The target is cell division protein ZapA from Tateyamaria.

Target sequence: MTVTVGTVAQNPLLEGHVQRLLQELDALPQQEKTSAALAITAGLLEYAAYEMAQSDEARQVARLILLAADMERTAEDLRGEATRADQH

Starting nanobody, numbered sequentially along the chain: QVQLVESGGGLVQAGGSLRLSCAASGSVSSIDIMGWYRQAPGKERELVAAIIVNNGSGYYADSVKGRFTISRDNAKNTVYLQMNSLKPEDTAVYYCAAVVLQPFKKYWGQGTQVTVSS

Predicted structure:
């Protein structure tokens, strides 16, 4: 599956890195793909929130930080479920 | 490496106030975001407040807006959560967290119990 992210499509270096990231995610075991993708996305949201806070256009910073926290929690829960399933 | 130590938890009556502290040590100059999370019995952990270290701006969950204030003492690398007008539903273990963006890493404290009695 090929995914093109809008603004990244105008930056070939970033587009290349996104495609490499997606390839590495696809190489993970099926049970790990979603949790890994969510954890990476949470980190990018925190990065975006930090950058947004620098620019006085900070109205949405709390929303991004809260969304990142929800994604990280979901990723942690999925990893815990996979660990329990392996033990049985 | 970053170590976080919370303090200031305890038992308080509804309507009362508490102030939590989180002292950071280690590679503290690399910390970009600090925040407070909480987890009540039987519930998932939730973000309460976050502060952007280099400009001091604070951001809050809707459930605590107007009652809680996050702040930071840059000289001591310590973050505070002032909790006013406390309600029984604020009862939880409160965790401090710190985010370093490059390289991306998140650090957690061990938590401090806050109990609000009715």
């Amino acid at each position: 599956m090929t995914v093109t992210v809008g603004t990244v499509a105008q930056n070939p270096l970033l587009e290349g890195h996104v495609q490499r990231l997606l390839q590495e995610l696809d190489a993970l075991p099926q049970q790990e793909k979603t949790s890994a993708a969510l954890a990476i996305t949470a980190g990018l949201l925190e990065y975006a929130a930090y950058e947004m806070a620098q620019s006085d256009e900070a109205r949405q910073v709390a929303r991004l930080i809260l969304l990142a926290a929800d994604m990280e929690r979901t990723a942690e829960d999925l990893r815990g479920e996979a660990t329990r399933a392996d033990q049985h | 490496q970053v170590q976080l130590v919370e303090s200031g938890g305890g038992l308080v009556q509804a309507g009362g106030s508490l102030r939590l502290s989180c002292a950071a040590s280690g590679s503290v100059s690399s910390i970009d975001i600090m925040g407070w999370y909480r987890q009540a019995p039987g519930k998932e952990r939730e973000l309460v407040a976050a502060i952007i270290v280099n400009n001091g701006s604070g951001y809050y969950a809707d459930s605590v807006k107007g009652r809680f204030t996050i702040s930071r003492d840059n000289a001591k690398n310590t973050v505070y959560l002032q909790m006013n007008s406390l309600k029984p539903e604020d009862t939880a273990v409160y965790y401090c967290a710190a985010v370093v963006l490059q390289p991306f890493k998140k650090y957690w404290g061990q938590g401090t119990q806050v109990t609000v009695s009715s």

Every structure and outcome here is a model's prediction, and none comes from an experiment.

## Variant 1: D32E and L101K

We begin with D32E in the nanobody's CDR1 and L101K in CDR3, and computed binding goes down sharply. In the starting design, our parent, D32 rests against target Y50, and L101 against target Y47 and Y50. The variant has no reliable pose, so its contacts are unknown. A charged lysine may suit those aromatic rings less well than leucine, but we cannot separate the two mutations.

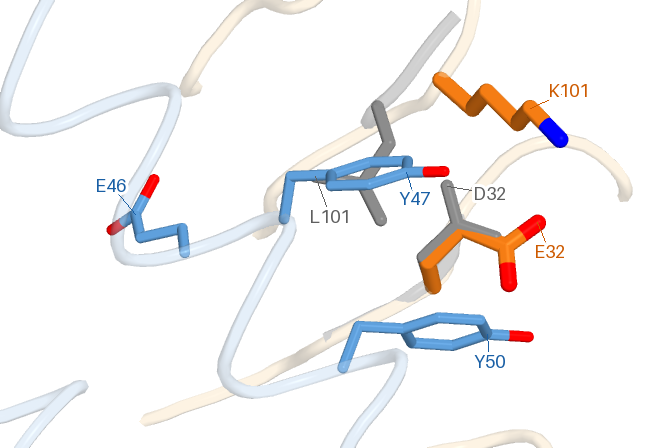
D32E and L101K are laid onto the parent's pose near target E46, Y47 and Y50, with old side chains gray, new ones orange and target residues blue. Each close-up shows one of several predicted models, with close polar atoms joined by dashes; the text follows the consensus of the predictions, so the two can differ.

## Variant 2: N54L

N54L, in CDR2, is disfavored by the calculation. The parent's asparagine lies against target Y50 and hydrogen bonds to both Y50 and Q54. Leucine is similar in size but cannot make those bonds, which may be why the model no longer places the binder with confidence.

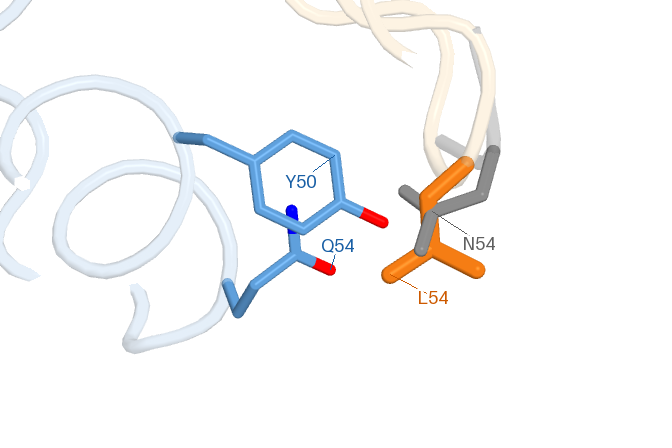
N54L is overlaid on the parent's pose beside target Y50 and Q54.

## Variant 3: Y59E

With Y59E, also in CDR2, the design is far inferior by the score. The tyrosine covers target A58, V61 and A62, a nonpolar patch of helix. Glutamate would trade a broad ring for a charge that these side chains cannot pair with, and no dependable pose emerges.

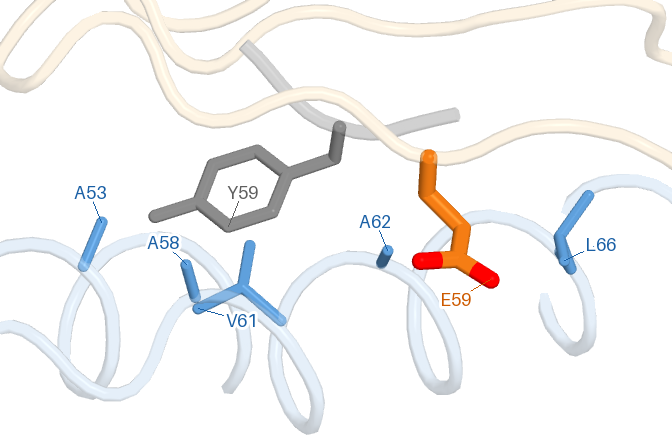
Y59E is shown with target A53, A58, V61, A62 and L66.

## Variant 4: I52T and K106T

Next come I52T in CDR2 and K106T in CDR3, a pair the calculation strongly disfavors. In the parent, I52 sits against target Y50 and A53, while K106 forms salt bridges with target E46 and E72. Threonine offers less nonpolar surface at one site and no charge at the other. Either loss could explain the uncertain pose.

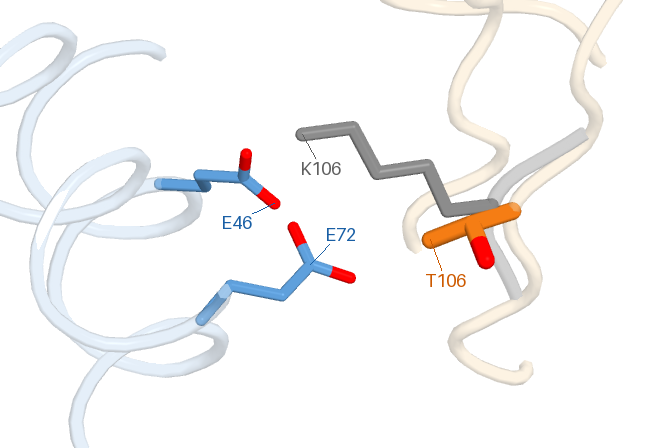
K106T is laid onto the parent's pose near target E46 and E72.

## Variant 5: F104L

Computed binding goes down with F104L in CDR3. The phenylalanine lies over target G43, where the absence of a side chain leaves room for a flat ring to approach the helix. Leucine probably covers that spot less well, though we have no trustworthy pose to check.

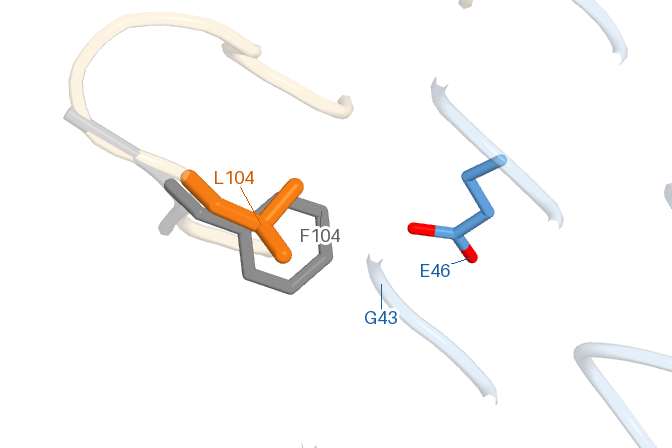
F104L appears with target G43 and E46.

## Variant 6: D32R and A50K

Combining D32R with A50K in CDR2 leaves computed binding about level. R32 leans on target Y50 as the aspartate did. The binder's K50 keeps the alanine's contact with target I65 and adds a salt bridge to target E46.

Elsewhere, framework Y37 gains a hydrogen bond to target E72, framework L47 shifts from target I65 and L66 to A69, and binder Y59 loses target A58. Gains and losses may cancel, and we keep the parent.

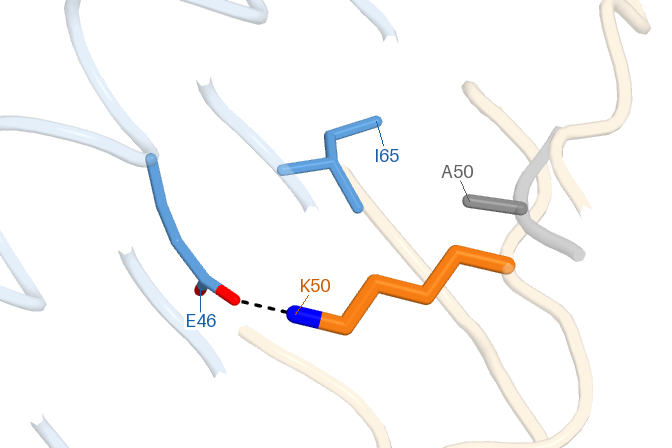
A50K is shown beside target E46 and I65.

## Variant 7: I52L

I52L is strongly disfavored by the calculation. Leucine has the same atoms as isoleucine but branches one carbon farther from the backbone, and the model cannot settle on a pose. This suggests that the fit against target Y50 and A53 depends on shape as well as hydrophobicity.

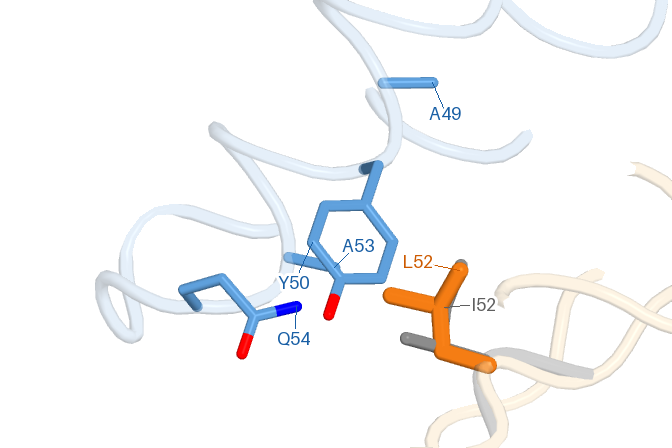
I52L is superimposed on the parent's pose among target A49, Y50, A53 and Q54.

## Variant 8: I33L and I52Y

For I33L in CDR1 together with I52Y, computed binding drops steeply. Both isoleucines touch target Y50 in the parent, with I33 also meeting target E46, and I52 meeting target A53. A shifted branch or a bulky ring could upset this packing, but the pose is unreliable and neither mutation can be singled out.

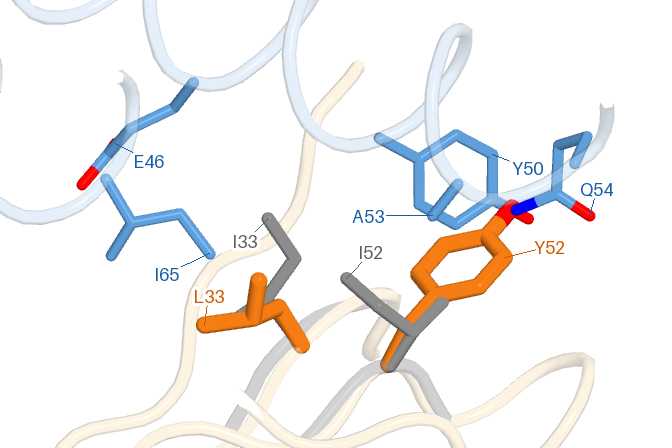
I33L and I52Y are laid onto the parent's pose with target E46, Y50, A53, Q54 and I65.

## Variant 9: N55D

The CDR2 mutation N55D is far inferior by the score. The parent's N55 hydrogen bonds to the backbone of target A53. Aspartate has no donor group and would put a negative charge near a backbone carbonyl. That mismatch is a plausible cause, although the pose is too uncertain to show it.

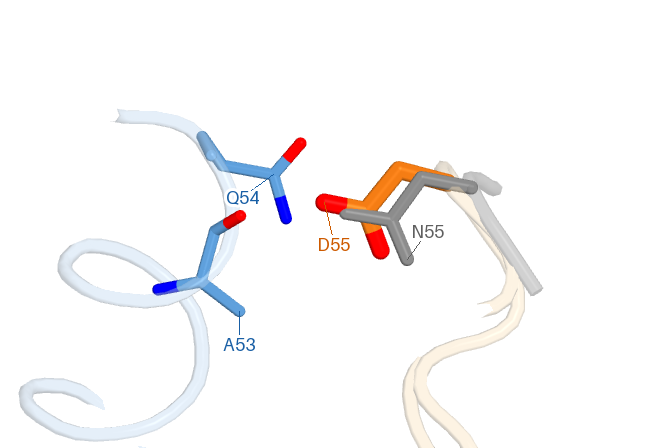
N55D is overlaid on the parent's pose next to target A53 and Q54.

## Variant 10: K106S

K106S lowers computed binding. Serine is short and neutral, so it cannot replace the lysine's salt bridges to target E46 and E72, and no convincing pose is found. With this position changed alone, we can infer that a long, positive side chain is useful here.

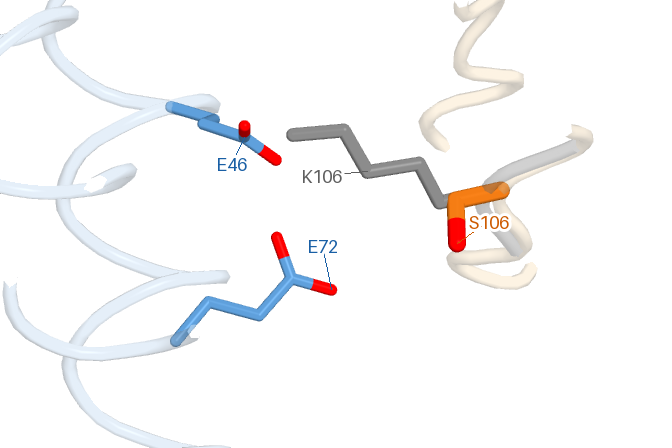
K106S is placed on the parent's pose near target E46 and E72.

## Variant 11: V99T

V99T, in CDR3, is favored by the calculation. Valine only grazes target E46, whereas threonine rests against it and makes a hydrogen bond. Swapping a methyl for a hydroxyl preserves the branched shape while giving the carboxylate a partner, which likely explains the gain. This variant becomes the parent.

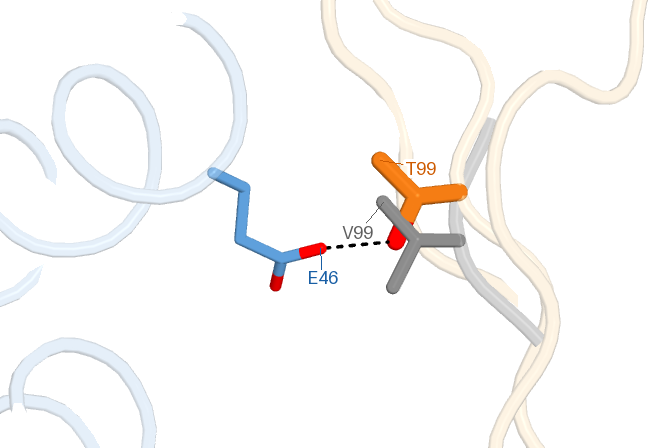
V99T is shown with target E46.

## Variant 12: Q102F and K106G

With Q102F and K106G, both in CDR3, computed binding goes down a long way. The parent's Q102 just brushes target Y47, while K106 pairs with target E46 and E72 and also lies against E72. Glycine removes that side chain and may loosen the loop. This fits the serine result, but without a credible pose the phenylalanine's share is unknown.

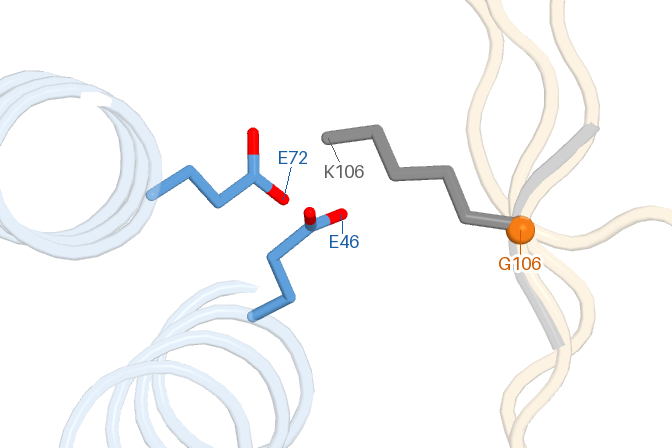
K106G is laid onto the parent's pose beside target E46 and E72.

## Variant 13: D32N

D32N on its own makes no real difference to the score. Asparagine sits against target Y50 just as aspartate does, so this contact appears not to need a negative charge. The parent keeps D32.

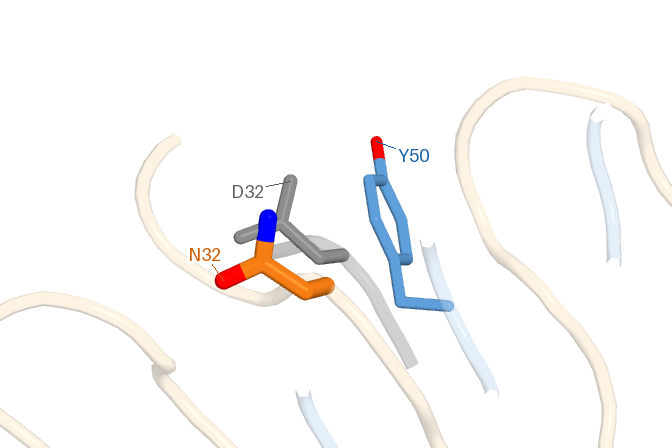
D32N appears next to target Y50.

## Variant 14: I52W and N54W

The calculation heavily disfavors I52W with N54W. In the parent, these CDR2 residues fit around target Y50, with I52 also touching target A53 and N54 bonding to target Y50 and Q54. Two tryptophans probably crowd the site and disturb those hydrogen bonds, though the pose is uncertain and their effects cannot be separated.

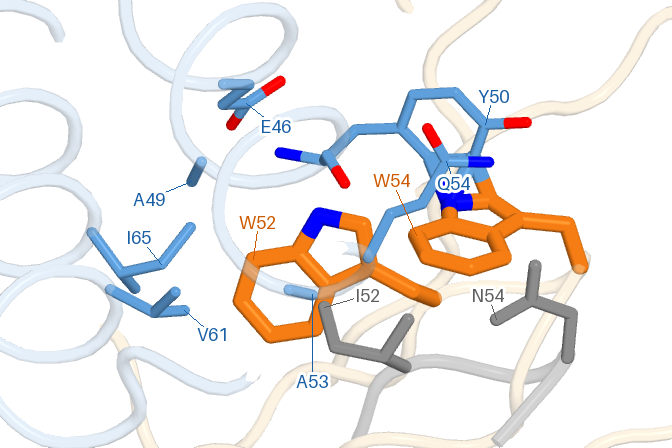
I52W and N54W are shown among target E46, A49, Y50, A53, Q54, V61 and I65.

## Variant 15: Y59R

Computed binding falls sharply with Y59R. The tyrosine's ring no longer covers target A58, V61 and A62, and the binder's placement becomes doubtful. Since glutamate fares badly too, this patch seems to prefer an uncharged ring to a charge of either sign.

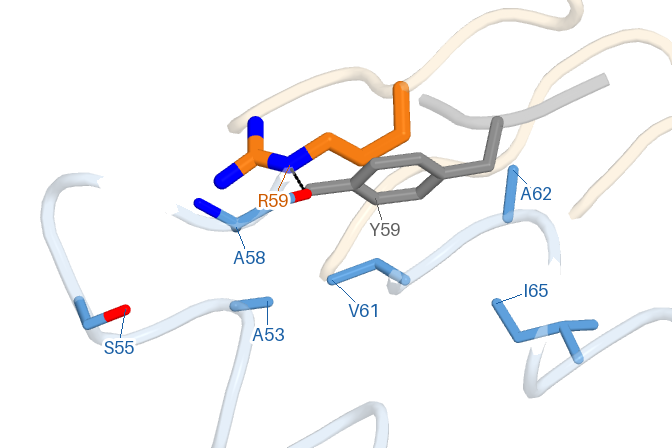
Y59R is drawn with target A53, S55, A58, V61, A62 and I65.

## Variant 16: N55I

N55I is superior by the score. The hydrogen bond to the backbone of target A53 is gone, and isoleucine instead nestles against target A53 and Q54. Nonpolar contact apparently more than repays the lost bond, so the trouble with aspartate probably lies more in its charge. We carry N55I forward alongside V99T.

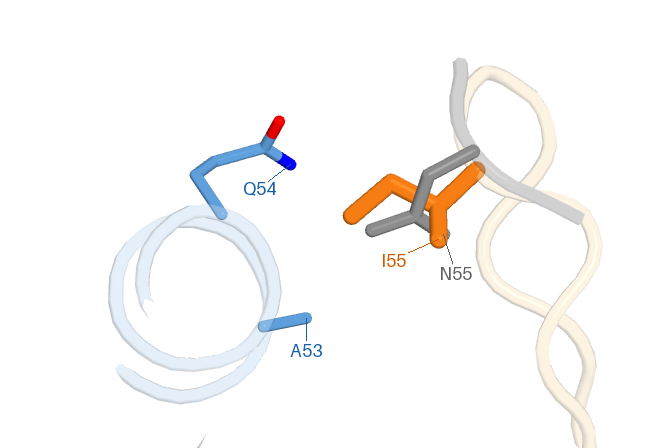
N55I is shown beside target A53 and Q54.

## Variant 17: D32N and P103L

Now D32N is paired with P103L in CDR3, and computed binding goes up. N32 keeps the contact with target Y50, and neither proline nor leucine at 103 touches the target consistently. The neighboring F104, however, gains contacts with target I40 and L44.

Replacing proline may let the loop seat that ring better. D32N alone is neutral on an earlier parent, which points toward P103L, but P103L is not tested by itself. Both mutations pass into the new parent.

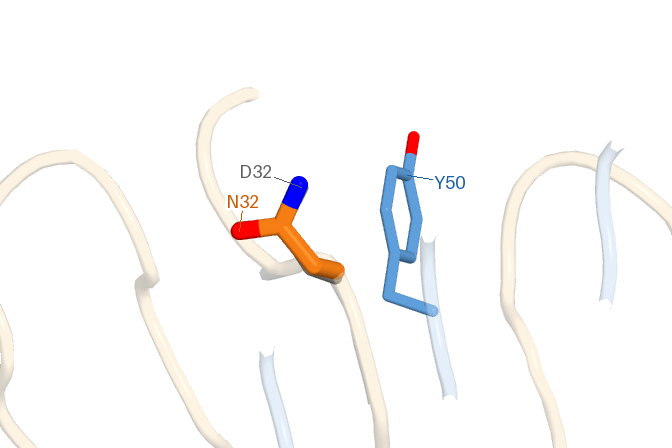
D32N is drawn against target Y50.

## Variant 18: N32V

The calculation disfavors N32V. Valine still meets target Y50, but binder I33 loses its contact with that ring, and binder N54 loses both its packing and its hydrogen bond there. F104 picks up target E46, Y47 and Y50, apparently without making up the loss. Branching close to the backbone at 32 may disturb how the neighbors fit.

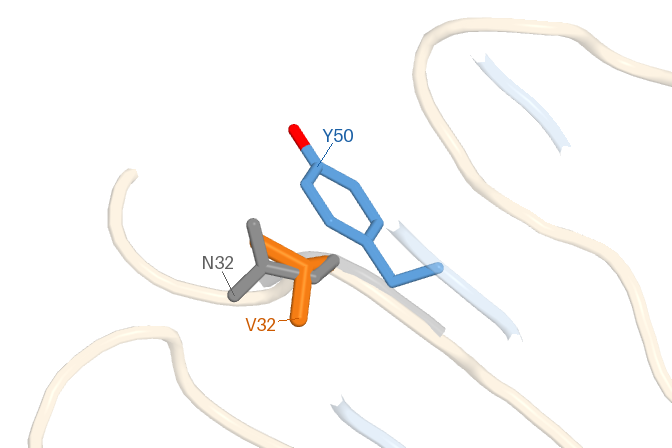
N32V appears with target Y50.

## Variant 19: N32I and N54S

N32I with N54S is far inferior by the score. I32 still touches target Y50, but the short serine hardly reaches target Y50 and Q54, where asparagine makes hydrogen bonds. Binder I33 and L101 also lose target Y50, and binder I55 loses target Q54. Earlier single mutations at both positions are disfavored, so each may contribute.

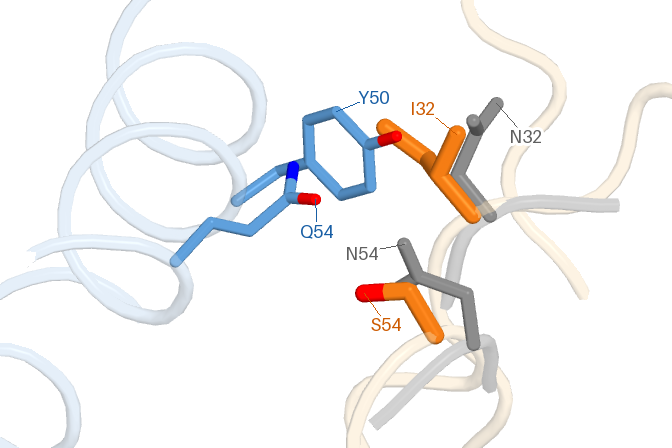
N32I and N54S are shown with target Y50 and Q54.

## What this target wants

The best design overall is variant 17, which carries D32N, N55I, V99T and P103L. It is far superior to the start by the score, and its interface is predicted with confidence.

Final sequence: QVQLVESGGGLVQAGGSLRLSCAASGSVSSINIMGWYRQAPGKERELVAAIIVNIGSGYYADSVKGRFTISRDNAKNTVYLQMNSLKPEDTAVYYCAATVLQLFKKYWGQGTQVTVSS

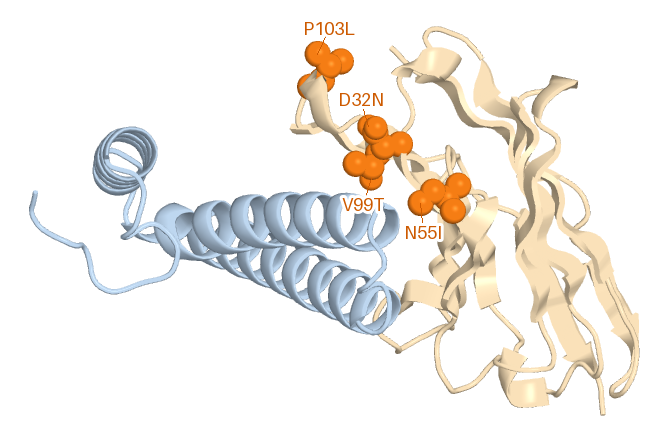
The whole final complex shows the target in pale blue and the binder in pale orange, with side chains that differ from the start as orange spheres.

The predictions favor a close fit around target Y50, supplied by binder N32, I33, I52, N54 and L101. They prefer isoleucine at 52, where even leucine is strongly disfavored, and a hydrogen-bonding asparagine at 54. Position 32 accepts aspartate or asparagine, while I33 and L101 are changed only in pairs, so their needs are less certain.

On the nonpolar surfaces, the calculation favors isoleucine at binder 55 against target A53 and Q54, tyrosine at 59 over target V61, A62 and I65, and phenylalanine at 104 over target I40, G43 and L44. Leucine at 103 may help that ring indirectly. For the acidic residues, it favors a hydroxyl at binder 99 for target E46 and a lysine at 106 for target E46 and E72.

The modelled interface also uses framework E44 and R45, which form salt bridges with target R73 and E76 respectively, and framework L47 against target I65 and L66, though none of these is varied.

The predictions argue against a charge at binder 59, a negative charge at 55, a short neutral residue at 106, a valine-like branch at 32, and any reshaping of 52 or 54 that loosens the fit around target Y50.